# A nanobody interface on an Arthrobacter acetyltransferase

The target was a GCN5-related N-acetyltransferase from Arthrobacter, possibly a single domain of the protein. Its site was a stretch of β-sheet bordered by a loop and helices, with several aromatic side chains exposed. All structures and binding effects described here were inferred by computation, and none was observed experimentally.

Target sequence: MHVIHNNFGASQFDAYIDGAVAGSLHYQMQGDQLWLLHTAVDETQRGQGLGTGLIRKALADAHRRRLEVLPFCHEVRKHIFAHPVYFNLVPAADRESFRKPVEGQLPVWPSDQRELAEAGPR

Starting nanobody: QVQLQESGGGLVQAGGSLRLSCKASGIISDNVAFTWYRQAPGKERELVALILSDGFTFTVDSVKGRFTISRDNVQNTVYLEMNNLKPEDTAVYYCNARDFEDKRRYWGQGTQVTVSS

Here is the predicted structure of the unmutated complex.
């Protein structure tokens, strides 16, 4: 189990294991947009869900704060576009540009497309 | 340590083109985001374009289709190709590097671009 905090002073979310930072998701604020730039996980801590946890925490935070998300980080793009409930976090004008580089790496099922149409952002 | 030096600015007529260069000297990690900013007199510094180490690029709407950011990893140089320049593009252009490994940010001194009508 790991704890994730938003370190506003460093513009990053940090994941902690045993009181030490084991992974980070680096960001930049641009107005009401959260620019998610780079995900780094300590090599010795890989396979413990830190990257996914960092991404989910950042997206939940953006949703709660009513921020738009620009997913510059490749892992964030994959996560957002694999989970239709996050699509509306990305500004409509930018979705194609961010989705296209990862679209061949996403699971695509008819139910996923229906969920996107019905669920919307939460 | 990384040092950034911009060049390629100058005076150009509206509709013209310029290519800005940002040469990075020193040790650059594999995980650096390069950004071009600009600042017009009396205005806030604003982001223009960004390039990540994996080659992903972004340009803001006001310059989309006119400006292109690129990187030459052999020369350690980042470029901003500016086409169809407008008087509104007049500003000092700054190169910025954010190194995610050493957690440092580096700024160049800036290069002036002046677009006459």
């Amino acid at each position: 189990m790991h704890v994730i905090h938003n370190n506003f002073g460093a513009s990053q979310f940090d994941a902690y294991i045993d009181g030490a930072v084991a992974g980070s998701l680096h960001y930049q604020m641009q107005g009401d947009q959260l620019w998610l730039l780079h995900t780094a996980v300590d090599e010795t801590q890989r396979g413990q869900g830190l990257g996914t946890g960092l991404i989910r925490k950042a997206l939940a935070d953006a949703h709660r704060r009513r921020l738009e998300v620009l997913p510059f980080c490749h892992e964030v793009r994959k996560h957002i576009f694999a989970h239709p409930v996050y699509f509306n976090l990305v500004p409509a004008a930018d979705r194609e540009s961010f989705r296209k580089p990862v679209e061949g790496q996403l699971p695509v099922w008819p139910s996923d497309q229906r969920e996107l149409a019905e669920a919307g952002p939460r | 340590q990384v040092q950034l030096q911009e060049s390629g600015g100058g005076l150009v007529q509206a509709g013209g083109s310029l290519r800005l260069s940002c040469k990075a000297s020193g040790i650059i990690s594999d995980n650096v985001a390069f950004t071009w900013y600009r600042q017009a007199p009396g205005k806030e510094r604003e982001l223009v374009a960004l390039i990540l180490s994996d080659g992903f690029t972004f340009t803001v709407d006001s310059v989309k289709g006119r400006f292109t950011i690129s990187r030459d990893n052999v020369q350690n140089t980042v470029y901003l190709e500016m086409n169809n320049l407008k008087p509104e593009d007049t500003a000092v252009y700054y190169c910025n590097a954010r190194d995610f490994e050493d957690k440092r940010r580096y700024w160049g001194q800036g290069t002036q671009v002046t677009v006459s009508s």

Numbering ran sequentially along each chain, without an antibody scheme. Each mutant was built on and compared with the current lead, at first the starting nanobody.

## CDR2 and CDR3

With F56E/R98K, predicted affinity fell sharply. The binder's Phe56 had rested against target Phe72, Arg77, Phe98 and Pro101, while its Arg98 had hydrogen-bonded to the backbone of target Ser11 and Tyr27. The mutant had no reliable pose. Glutamate may have suited that largely nonpolar patch poorly, and lysine offers fewer hydrogen-bond donors than arginine.

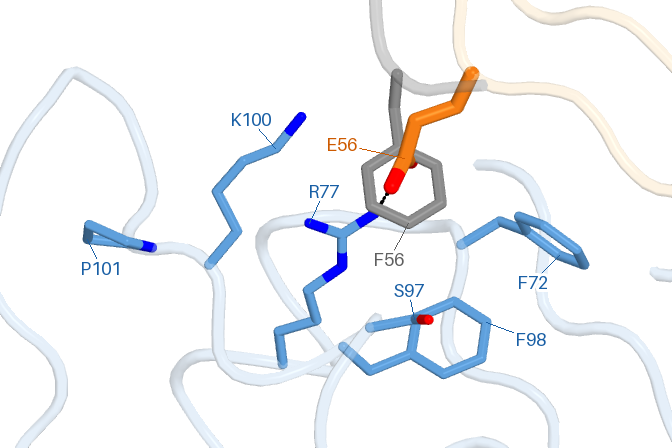
F56E beside target Phe72, Arg77, Phe98 and Pro101, with the old side chain gray, the new one orange and target residues blue. In every panel, a dashed line is a polar contact in that particular model; only those that persist from model to model count as bonds in the text.

L52Y/D54Q/R98F/F100Y was predicted to be strongly deleterious. In the lead, binder Leu52 touched target Phe72, Asp54 grazed target His74 and Arg77, and Phe100 lay against target His26, Leu37 and His38. Phenylalanine could not supply the hydrogen bonds of Arg98, but without a dependable pose the four effects were inseparable.

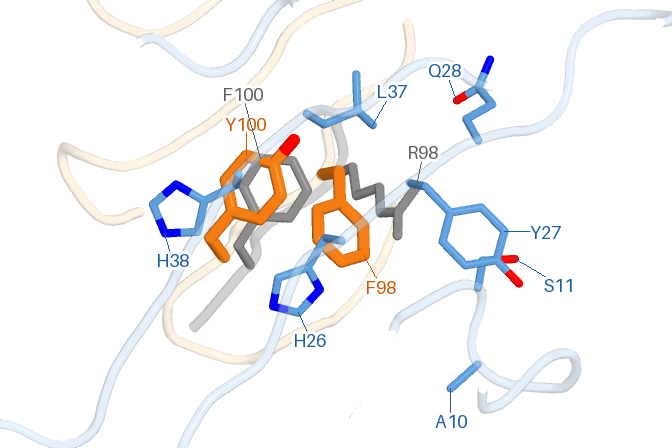
F100Y and R98F, overlaid on the lead's pose, near target Ser11, His26, Tyr27, Leu37 and His38.

## Leu50 and the CDR3 contacts

L50I/F100V was predicted to bind much more weakly. The binder adopted a different pose, in which Ile50 still met target Trp35 and Phe72, as Leu50 had. Val100, however, touched target Gln30 in place of His26, Leu37 and His38. A small branched side chain probably could not cover the surface that the ring had.

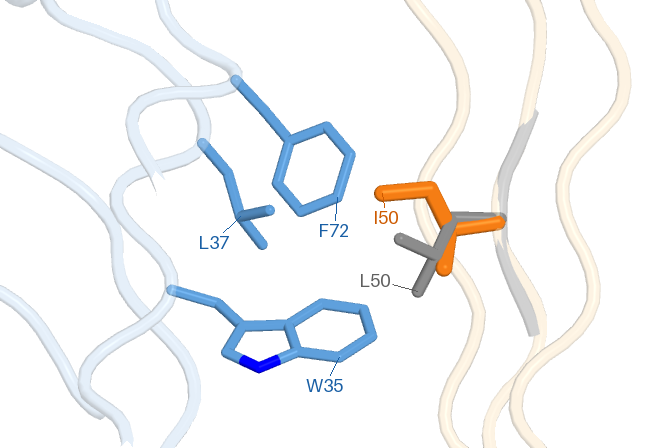
L50I by target Trp35, Leu37 and Phe72, with the earlier binder superimposed on the mutant's pose.

Predicted affinity decreased steeply for L50Q/D54M/F100L/R105Q, and no trustworthy pose emerged. The binder's Asp54 had been peripheral, as had its Arg105, which only brushed target Ser11 and Gln28. The likelier causes were a polar amide facing target Trp35 and Phe72 and the loss of the ring at binder position 100.

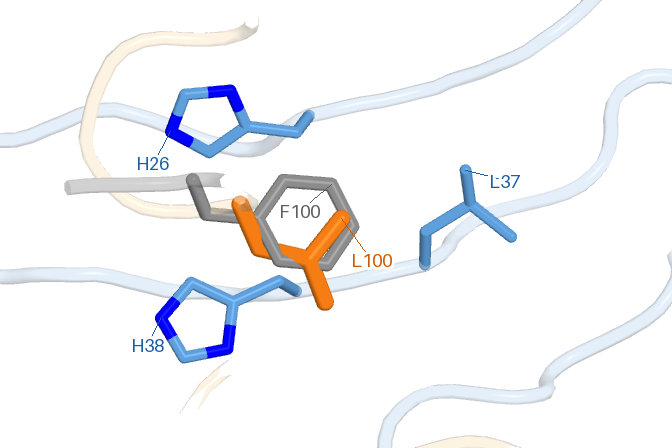
F100L, placed on the lead's pose, with target His26, Leu37 and His38.

By the model, L50D/R98N was far less likely to bind. Aspartate put a charge where leucine had met two target aromatic rings, and asparagine was probably too short to reach the target backbone. Either could have explained the uncertain placement of the binder.

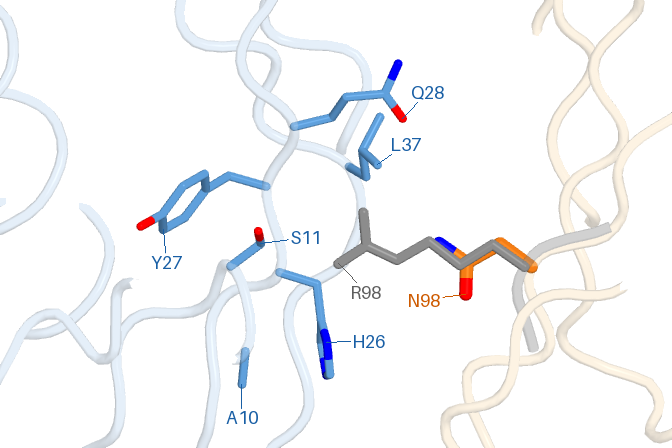
R98N, overlaid on the lead's pose, near target Ser11, His26 and Tyr27.

I28T/R98L/E101L/K103G brought a large fall in predicted affinity and left the pose unresolved. Binder Ile28 and Glu101 had made no consistent target contact, and Lys103 had only skimmed target Gln12. Suspicion therefore fell on R98L, which removed hydrogen bonds, although effects on loop shape remained possible.

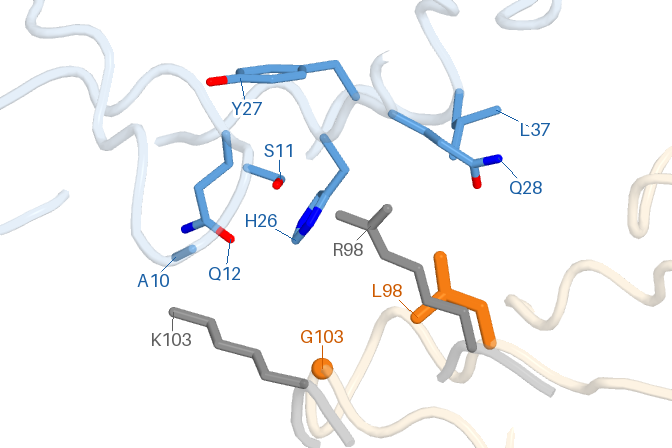
R98L and K103G near target Ser11, Gln12 and Tyr27.

For D54L/R98K, too, predicted affinity dropped greatly, with no settled pose. Lysine preserved the charge at binder position 98, and Asp54 had hardly engaged the target. This suggested that arginine's flat, hydrogen-bonding guanidinium group mattered beyond its charge, though a cost from the new leucine could not be excluded.

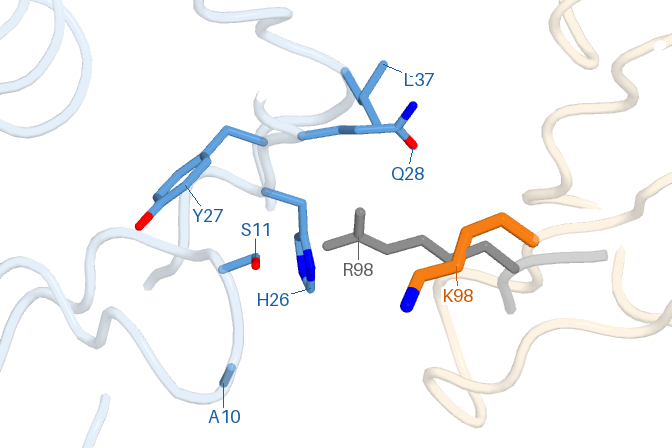
R98K beside target Ala10, Ser11, His26 and Tyr27.

The mutant L50E/F100Y was predicted to bind far more weakly and could not be placed reliably. Burying a carboxylate against target Trp35 and Phe72 would be costly. Tyrosine retained the ring facing target His26, Leu37 and His38, so whether its hydroxyl also did harm was unclear.

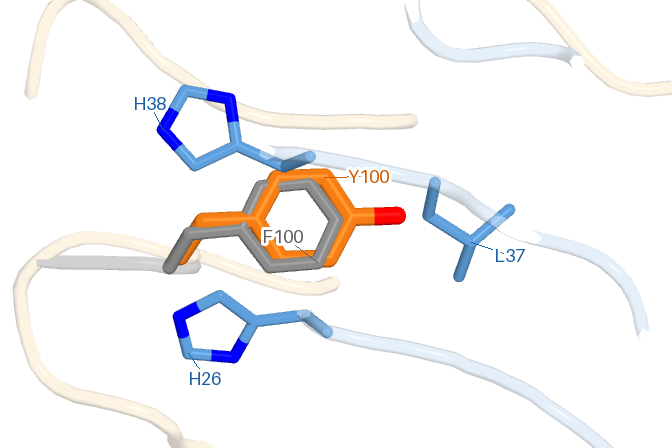
F100Y, set on the lead's pose, against target His26, Leu37 and His38.

## The surface around target Trp35 and Phe72

L50Y/F58M was much less likely to bind, according to the model. Binder Phe58 had nestled among target Trp35, Leu70, Phe72 and Phe98, sharing two partners with Leu50. Tyrosine may have crowded that space, while methionine traded a rigid ring for a flexible chain. No credible pose was available to test either idea.

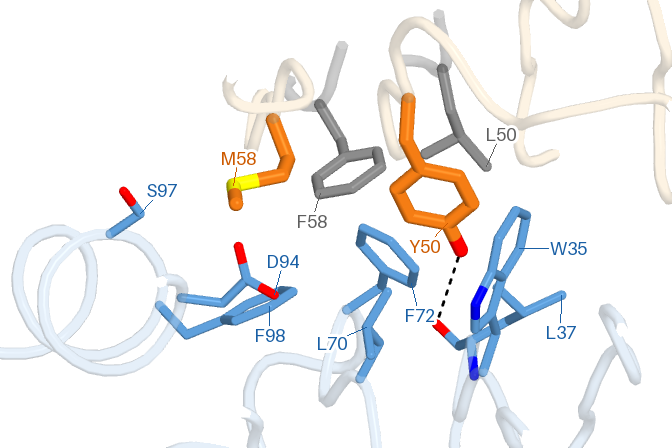
F58M and L50Y among target Trp35, Leu70, Phe72 and Phe98.

Predicted affinity decreased markedly with F58L/R98Q, which also lacked a firm pose. Leucine offered a different shape to the target's aromatic cluster, and glutamine lacked arginine's reach and charge. Since every mutant altering binder Arg98 had fared badly, this one said little about Leu58.

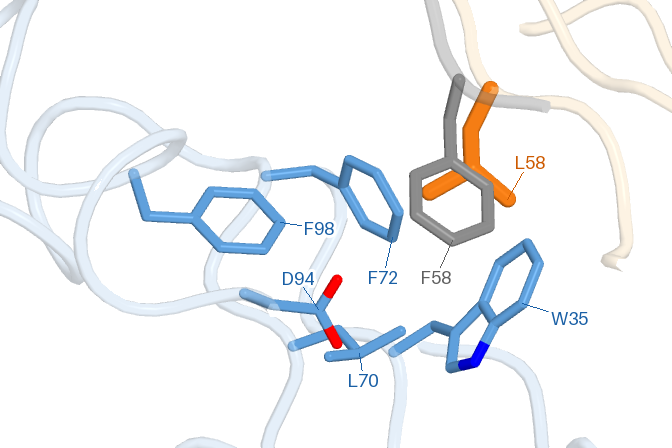
F58L next to target Trp35, Leu70, Phe72 and Phe98.

With F56I/F58Y, predicted affinity rose, and this mutant became the current lead. Binder Ile56 kept the contacts with target Phe72, Arg77 and Phe98 but gave up Pro101. Tyr58 stayed on target Trp35, Leu70 and Phe72 but left Phe98. These contacts did not explain the gain, though they showed that position 56 did not require a ring.

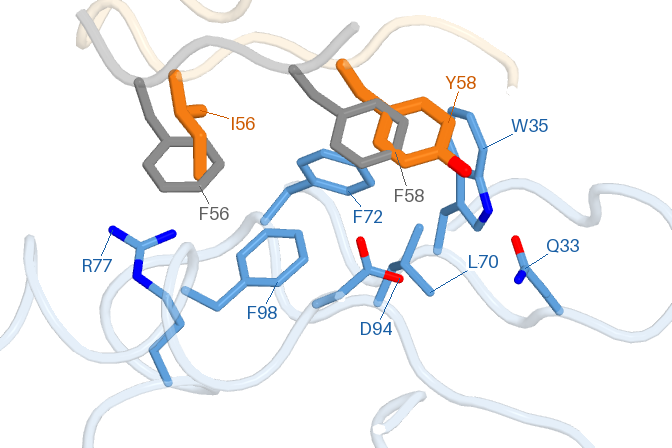
F58Y and F56I with target Trp35, Leu70, Phe72, Arg77 and Phe98.

## The CDR3 arginines

R98N/R105S was predicted to be highly deleterious. In the new lead, binder Arg105 hydrogen-bonded to the backbone of target Ala10, alongside the bonds from Arg98 to Ser11 and Tyr27. Two shorter, neutral side chains probably could not span those gaps, and the pose became indeterminate.

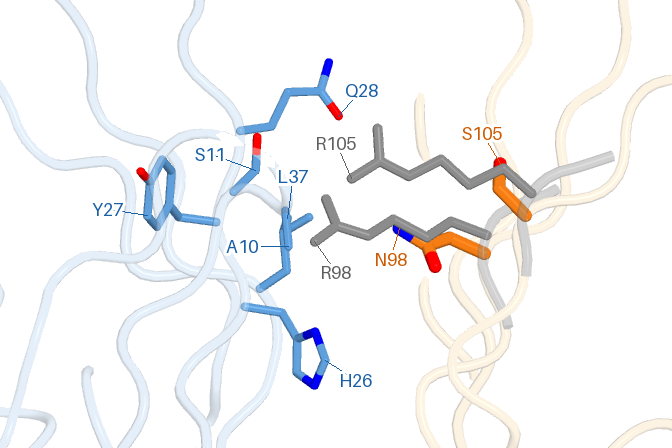
R98N and R105S near target Ala10, Ser11 and Tyr27.

## CDR2 and its neighbors

Predicted affinity fell a long way for Y58M/F100L. The binder lost one ring from target Trp35, Leu70 and Phe72 and another from His26, Leu37 and His38, and no convincing pose remained. Hydrophobicity alone seemed insufficient at one or both positions.

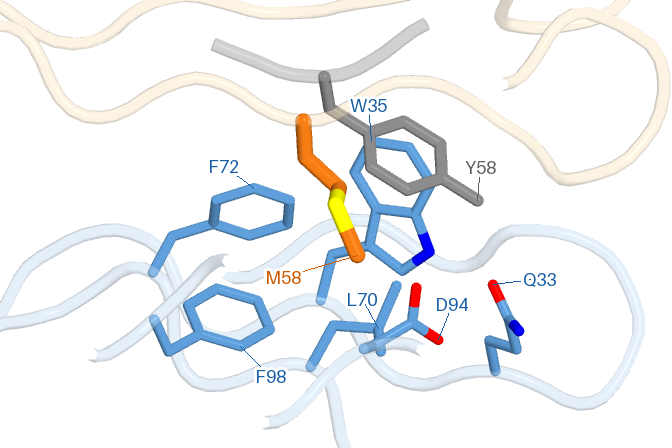
Y58M beside target Trp35, Leu70 and Phe72.

The model made I56P/Y58L/R98I/F100L far less likely to bind and gave it no clear orientation. Proline could have distorted CDR2 where Ile56 met target Phe72, Arg77 and Phe98. The same two rings were also removed, along with the Arg98 hydrogen bonds, so no single cause stood out.

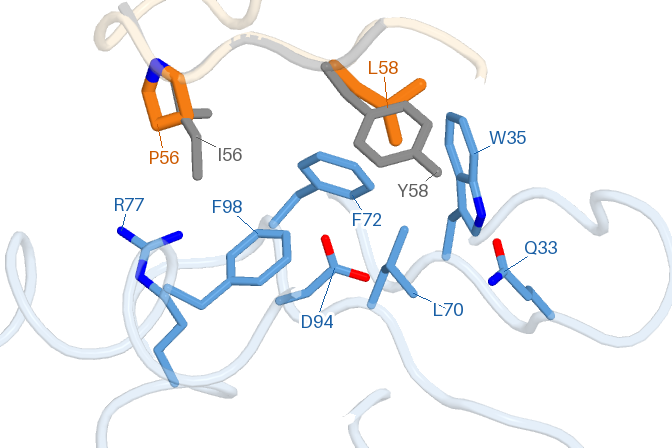
Y58L and I56P, overlaid on the lead's pose, near target Trp35, Leu70, Phe72, Arg77 and Phe98.

D54G/Y58G was predicted to bind more tightly and took over as the current lead. Binder Gly54 gave up a marginal contact with target Arg77, and Gly58 only grazed target Trp35 and Phe72. The pose shifted: framework Leu47 gained target Gln28 and Val60 gained Gln30, while Leu50 lost Phe72. Removing the side chain at 58 may have let the framework settle closer, which methionine or leucine might not have allowed.

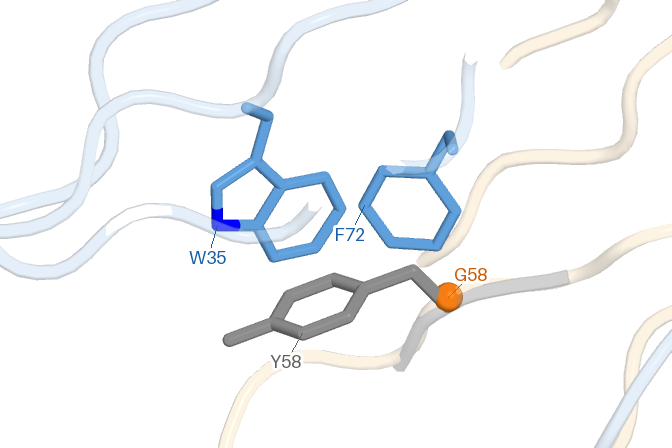
Y58G by target Trp35 and Phe72, with the earlier binder superimposed on the mutant's pose.

Predicted affinity increased with A33F/L52S/G54E/I56L, which was carried forward as the current lead. Binder Ala33 had made no steady contact, but Phe33 in CDR1 lay on target Leu37 and Phe72. It apparently took over from Leu52, which had covered both, whereas Ser52 merely brushed Phe72. Glu54 formed a salt bridge with target Arg77. Ile56 had by then touched only target Phe72 and Phe98, and Leu56 added Arg77 and Pro101.

The pose moved again. Binder Leu47 reached target Gln30, Leu50 regained Phe72, and Asn31 left His38. Binder Arg98 exchanged its bonds to the backbone of target Ala10 and Ser11 for one to His26. No single replacement could be credited.

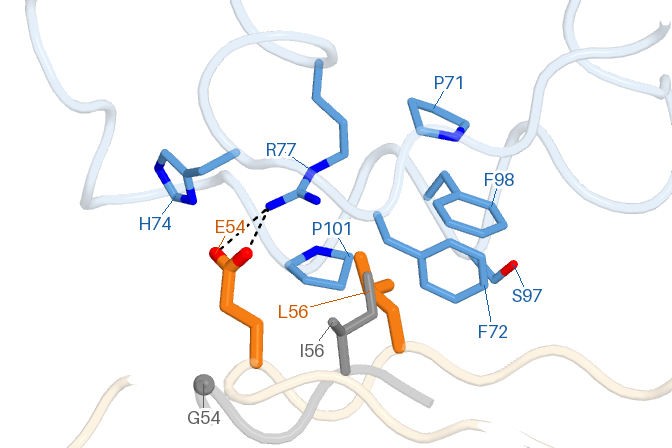
I56L and G54E with target Phe72, Arg77, Phe98 and Pro101.

F33R/L56F caused a large decrease in predicted affinity, with no reliable pose. Arginine brought a charge to the nonpolar patch of target Leu37 and Phe72, a plausible cause. Phenylalanine had fitted at binder position 56 in the starting design, but might have been too bulky after the pose shifts.

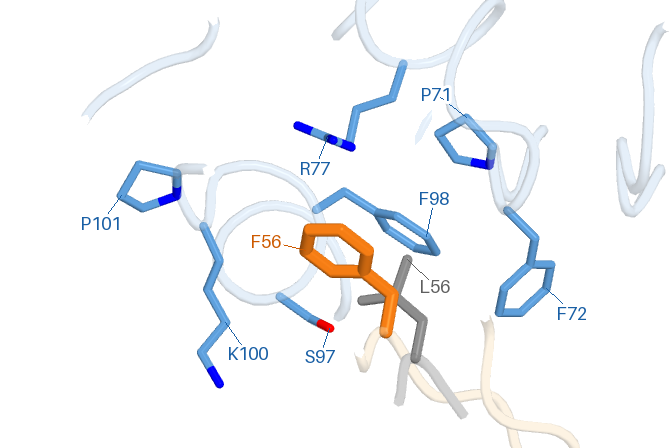
L56F beside target Phe72, Arg77, Phe98 and Pro101.

## The complete interface

The best design overall carried A33F/L52S/D54E/F56L/F58G relative to the start. It was predicted to bind much more tightly than the starting nanobody, and its interface was modelled with confidence.

Final nanobody: QVQLQESGGGLVQAGGSLRLSCKASGIISDNVFFTWYRQAPGKERELVALISSEGLTGTVDSVKGRFTISRDNVQNTVYLEMNNLKPEDTAVYYCNARDFEDKRRYWGQGTQVTVSS

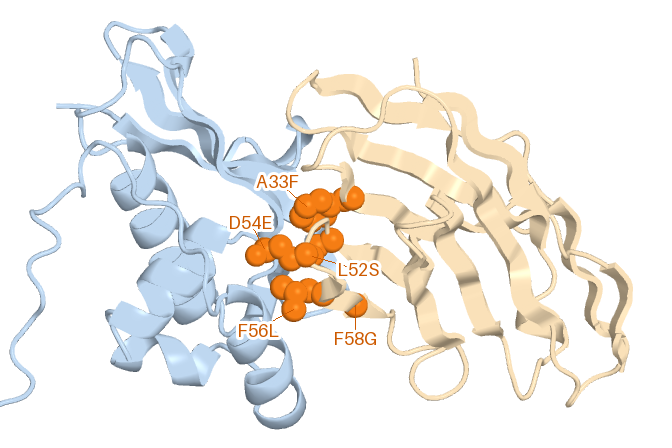
The final complex, with the target pale blue, the binder pale orange and side chains differing from the start as orange spheres.

## What this target wants from a binder

The predictions favored nonpolar cover over target Trp35, Leu37 and Phe72, supplied by the binder's Phe33 and Leu50, with Leu56 extending it to target Phe98 and Pro101. Beside that patch, they favored an acidic residue at binder position 54 to pair with target Arg77. Small residues at 52 and 58 suited the final pose, in which framework Leu47 lay on target Gln28, Gln30 and Trp35, and Val60 on Gln30.

In CDR3, the predictions favored keeping Arg98, finally hydrogen-bonded to target His26, and Phe100, lying on target His26, Leu37 and His38. Every mutant that replaced either, or Leu50, was predicted to bind far more weakly, even with conservative substitutes. The results also argued against charge at binder positions 33, 50 and 56, proline at 56, and methionine or leucine at 58. Because replacements always came in groups, these preferences remained inferences about combinations.